# Substitutions in an antibody Fv modelled against a Cytophagales copper ion binding protein

The starting design is an antibody Fv whose heavy-chain (VH) and light-chain (VL) loops sit across a loop of the target and the neighbouring helix and strand. The target is a copper ion binding protein from Cytophagales, possibly a single domain of it. All structures and changes in binding are computed, not measured.

Target: MIDLKVSDWPGQSDIFQTVEFQTIELPVKGMTCSGCESHVTHAVGELAGVKEVKASYEKGNAIVKYDPDKVEKDKIVEAINKTGYKVVEKPNNQ

Starting design: VH: QVQLQQSGAELVKPGASVKLSCKASGYFSSGYSIQWVKQRPGQGLEWIGEIIPPRGKTNYNQKFKGKATLTVDTSSSTAYMQLSSLTSEDSAVYYCANERLYILYWGQGTTLTVSS VL: DVVMTQTPLSLPVSLGDQASISCRSSQSFLESIGDIYFHWYLQKPGQSPKLLIYKASNLLSGVPDRFSGSGSGTDFTLKISRVEAEDLGVYFCSQNNHPPITFGGGTKLEIK

Numbering is sequential along each chain, and residues without a VH or VL label are the target's. VH Gly31, Ser33 and Ile52 gather around Ala48, while CDR-H3 covers Gly45, Gly49 to Lys51 and Phe21. VH Glu50 forms a salt bridge with Lys70, and VL Tyr37 lies against Lys51. This design is the first lead, and each mutant is made from and compared with the current lead.

Mutant 1. VH Ser33Pro + VL Gly34Ile replaces a CDR-H1 serine resting on Ala48 and a CDR-L1 glycine that grazes Lys65. The pair is predicted to hinder binding severely, and no reliable complex emerges. Proline restricts the backbone and isoleucine adds bulk, so either could distort its loop.

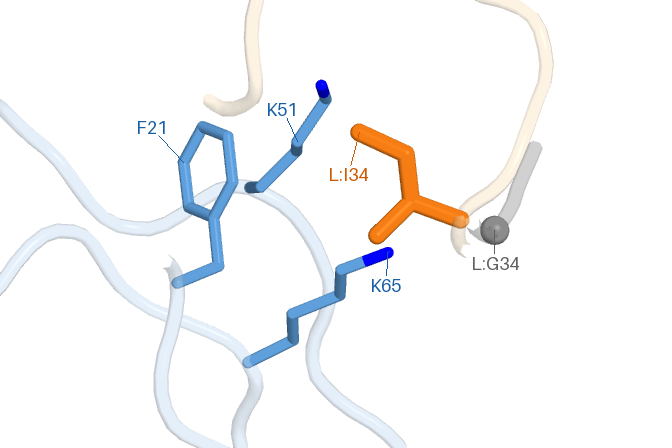
VL Gly34Ile near target Phe21, Lys51 and Lys65, with the old side chain in gray, the new in orange and target residues in blue. In every panel, a dashed line is a polar contact in that particular model; the text goes by what most predictions agree on, which may be fewer bonds.

Mutant 2. VH Ser33Asp puts a carboxylate in place of the hydroxyl beside Ala48. The predicted verdict is a greatly impaired binder, with no dependable pose. The site probably has little room, and alanine offers no partner for a charge.

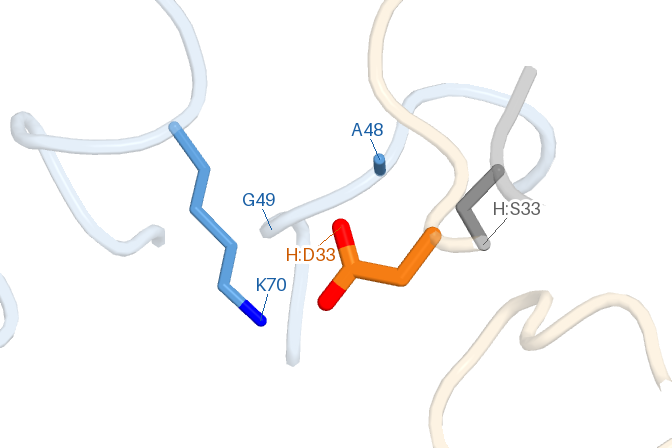
VH Ser33Asp with target Ala48, Gly49 and Lys70.

Mutant 3. VH Leu101Tyr exchanges the CDR-H3 leucine that lies against Gly45 and Val50. Its computed effect is to weaken binding sharply, leaving the Fv's placement uncertain. A long, rigid phenol may not fit the nonpolar surface that leucine covers.

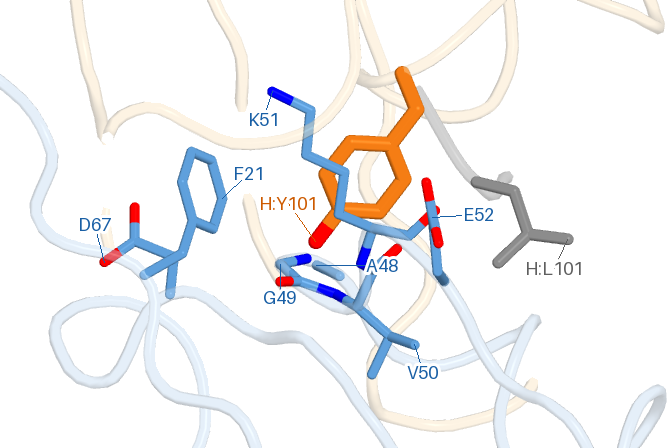
VH Leu101Tyr with target Gly49, Val50, Lys51 and Glu52.

Mutant 4. VH Ser33Thr adds a methyl group to the residue touching Ala48. The modelled grip is thereby greatly loosened, and no convincing pose remains. Since the hydroxyl is retained, a tight steric limit is the likely cause.

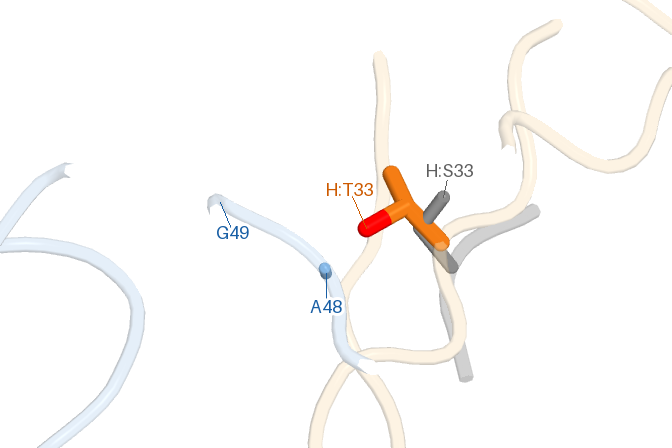
VH Ser33Thr with target Ala48 and Gly49.

Mutant 5. VH Arg100Gln + VH Leu101Ala shortens two CDR-H3 residues that contact Gly45, the leucine also reaching Val50. Together they are predicted to hinder binding greatly, giving no trustworthy complex. Alanine would leave much of leucine's space empty, although the pair does not isolate this effect.

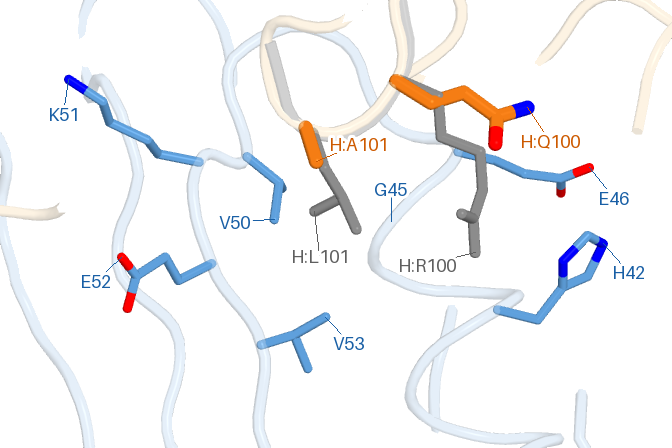
VH Arg100Gln + VH Leu101Ala with target His42, Gly45, Glu46 and Val50.

Mutant 6. VL Ile33Asp replaces a CDR-L1 isoleucine that has no consistent target contact. The computed verdict is an improved binder, which becomes the current lead. The pose shifts, VL Asp33 brushes Glu52 and Lys65, and VH Arg100 leaves Gly45. Such faint contacts explain little; removing an unengaged hydrophobic group may matter more.

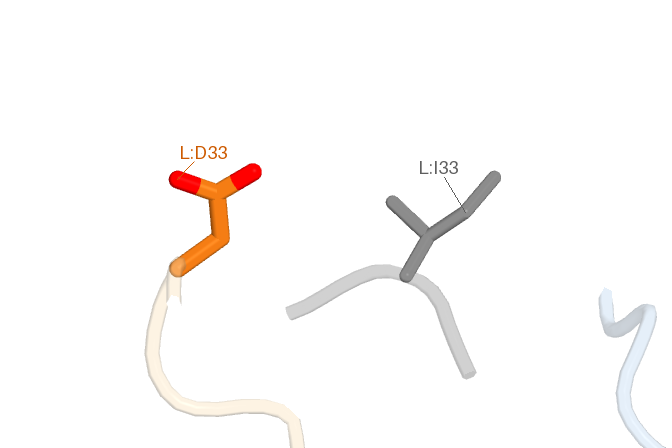
VL Ile33Asp, with no target residue near enough to be drawn.

Mutant 7. VH Tyr102Trp + VL Leu30Asp changes a CDR-H3 tyrosine nestled against Phe21, Gly49, Val50 and Lys51, and a CDR-L1 leucine with no regular target contact. The pair weakens predicted binding drastically, and the pose becomes unreliable. The larger indole may overfill the tyrosine's site, or the aspartate may unsettle CDR-L1.

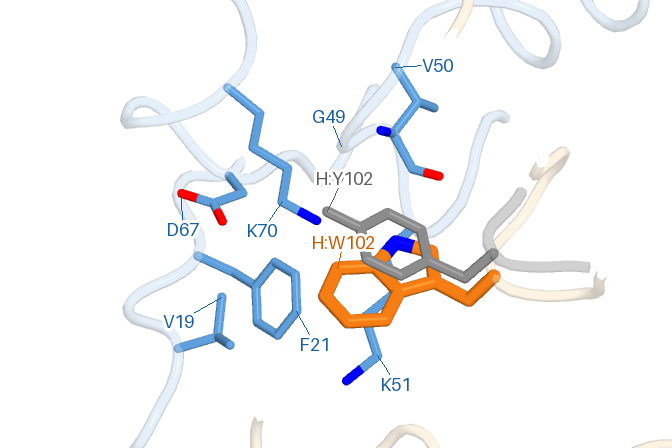
VH Tyr102Trp with target Phe21, Gly49, Val50 and Lys51.

Mutant 8. VH Ser30Thr alters a CDR-H1 serine that hydrogen-bonds to Lys75 in the current lead. The modelled grip stays about as it was, and the lead is unchanged. The pose shifts, and the threonine loses that bond and only skims Leu47, suggesting that the bond contributes little.

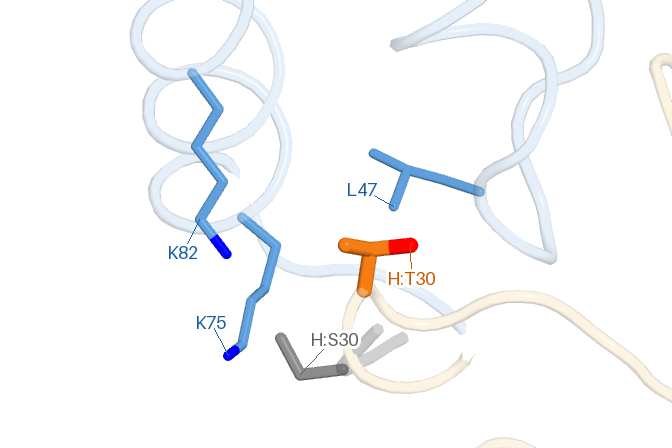
VH Ser30Thr with target Leu47, Lys75 and Lys82.

Mutant 9. VL Asp35Ser + VL Tyr37Phe changes two CDR-L1 residues: an aspartate in marginal contact with Lys65, and a tyrosine that lies on Lys51 and hydrogen-bonds to its backbone. The pair is predicted to be roughly binding-neutral and is not retained. The serine grazes Glu52 and Lys65, while the phenylalanine keeps the packing without the hydrogen bond. Ring contact may suffice here, unless the substitutions offset each other.

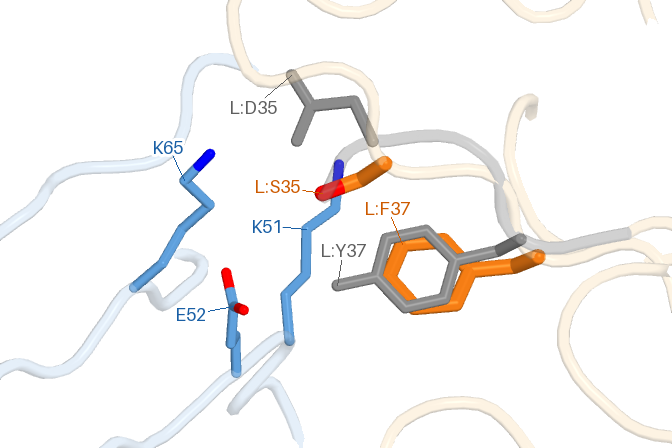
VL Asp35Ser + VL Tyr37Phe with target Lys51, Glu52 and Lys65.

Mutant 10. VH Gly31Asn adds a side chain to a CDR-H1 residue whose backbone hydrogen-bonds to that of Ala48. The predicted verdict is a greatly improved binder, now the current lead. The asparagine keeps that bond and rests on Leu47. VH Phe28 newly contacts Ala43 and Lys82 and forms a backbone hydrogen bond to Glu46, while VH Ser30 releases Lys75. Replacing flexible glycine probably settles the loop against the target's helices.

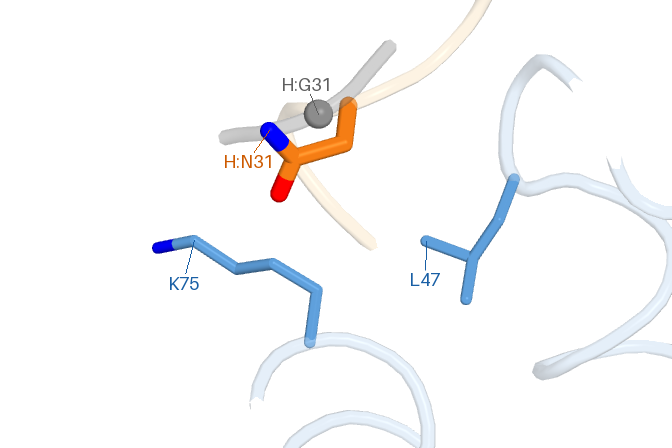
VH Gly31Asn with target Leu47 and Lys75.

Mutant 11. VH Arg100Gln + VL His98Tyr replaces an arginine that now contacts His42 and Gly45 and hydrogen-bonds to the His42 backbone, plus a CDR-L3 histidine without lasting target contact. The pair strengthens computed binding and becomes the current lead. VH Gln100 lies against Glu46, VH Leu101 gains a backbone-to-backbone hydrogen bond with Gly45, and VL Tyr98 remains unengaged. The shorter glutamine may let CDR-H3 sit closer, though neither substitution is tested alone. Its tolerance here points to VH Leu101Ala as the likelier problem in mutant 5.

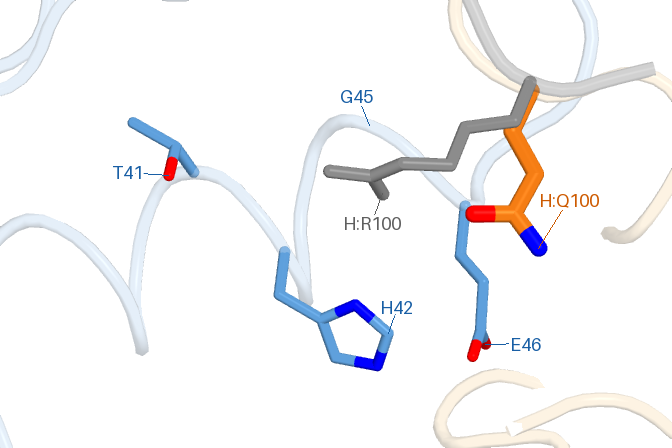
VH Arg100Gln with target His42, Gly45 and Glu46.

Mutant 12. VH Lys57Glu + VH Gln100Tyr alters a CDR-H2 lysine touching Asp69 and the glutamine on Glu46. The predicted grip is much loosened, with no well-defined complex. Glutamate could repel Asp69, and a rigid ring could crowd the helix; the two effects are not separated.

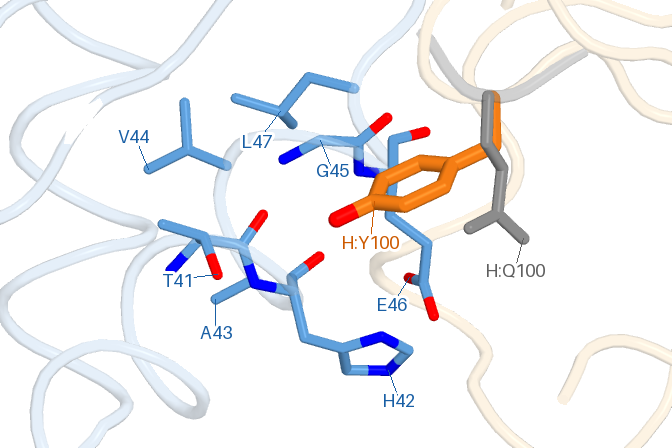
VH Gln100Tyr with target His42, Gly45 and Glu46.

Mutant 13. VH Phe28Met + VL Pro99Tyr replaces a phenylalanine lying on Ala43, Lys82 and Thr83, with backbone hydrogen bonds to Glu46 and Lys82, and a CDR-L3 proline on Val19. The pair is predicted to hinder binding. The methionine loses Thr83 and the bond to Lys82. The tyrosine gives up Val19 and hydrogen-bonds to Lys70, which also gains a salt bridge with VH Glu99. Hydrogen bonds from VH Ser29 to Glu46, VH Leu101 to Gly45 and VL Tyr37 to Lys51 disappear. The new polar contacts apparently cannot offset the poorer fit.

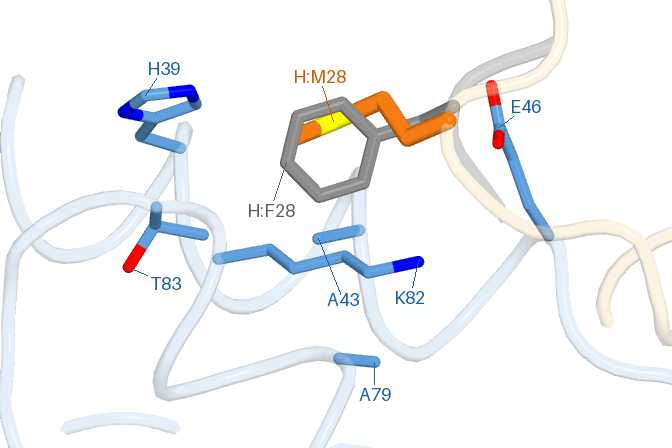
VH Phe28Met with target Ala43, Glu46, Lys82 and Thr83.

Mutant 14. VH Ser33Phe + VH Leu101Val changes the serine on Ala48 and the leucine that covers Val50 and both contacts and hydrogen-bonds to Gly45. The computed verdict is a severely impaired binder that cannot be placed reliably. Phenylalanine probably overfills a site too tight for threonine, and valine may lack leucine's reach.

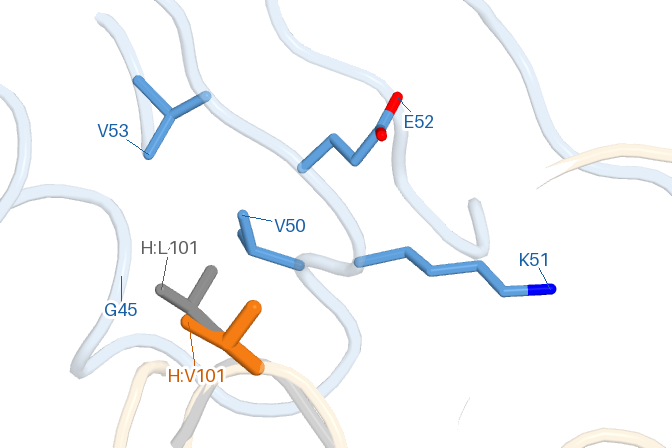
VH Leu101Val with target Gly45, Val50 and Lys51.

Mutant 15. VL Asp33Gly removes an aspartate that by now forms a salt bridge with Lys65. This leaves predicted binding about as it is, and the lead stands. Glycine makes no persistent contact, so the bridge appears dispensable. The gain in mutant 6 may therefore owe more to losing isoleucine than to adding charge.

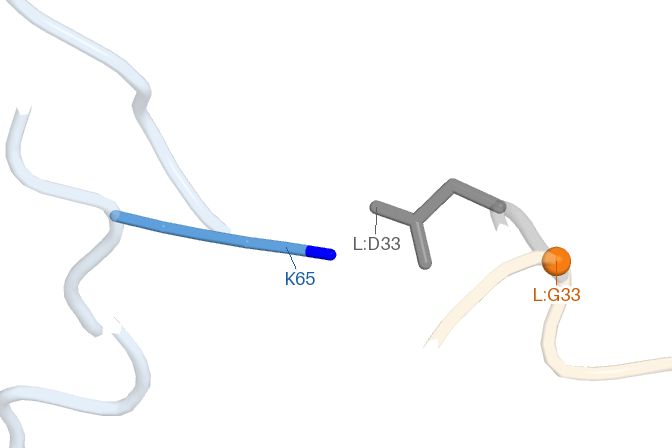
VL Asp33Gly with target Lys65.

The best design is mutant 11, carrying VH Gly31Asn + VH Arg100Gln + VL Ile33Asp + VL His98Tyr. It is predicted to bind far better than the starting design, with a confidently modelled interface.

Final design: VH: QVQLQQSGAELVKPGASVKLSCKASGYFSSNYSIQWVKQRPGQGLEWIGEIIPPRGKTNYNQKFKGKATLTVDTSSSTAYMQLSSLTSEDSAVYYCANEQLYILYWGQGTTLTVSS VL: DVVMTQTPLSLPVSLGDQASISCRSSQSFLESDGDIYFHWYLQKPGQSPKLLIYKASNLLSGVPDRFSGSGSGTDFTLKISRVEAEDLGVYFCSQNNYPPITFGGGTKLEIK

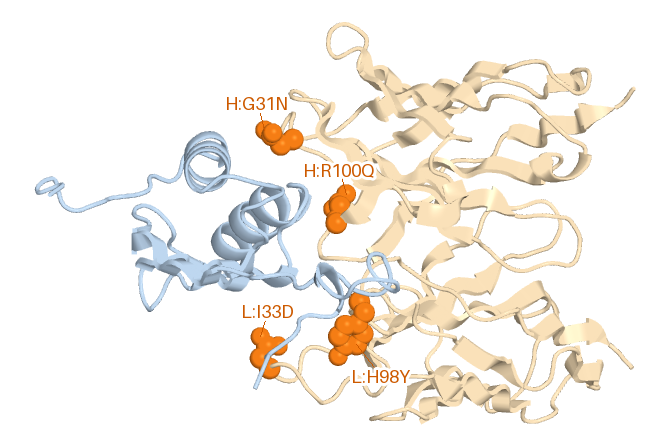
The final complex, with the target in pale blue, the binder in pale orange and side chains that differ from the start as orange spheres.

The predictions favor close shape matching along target Gly45 to Lys51, supported by backbone hydrogen bonds. They prefer small serine at VH 33 against Ala48, leucine at VH 101 over Gly45 and Val50, and asparagine over glycine at VH 31. Evidence from paired substitutions also supports tyrosine at VH 102 beside Phe21, phenylalanine at VH 28 against the helices, glutamine at VH 100 and lysine at VH 57 near Asp69. The salt bridge from VH Glu50 to Lys70 is present in both starting and final designs but is untested. Peripheral polar contacts at VH 30, VL 33 and VL 37 appear less important. The models argue against added bulk or charge at VH 33, resizing VH Leu101, and isoleucine at VL 33.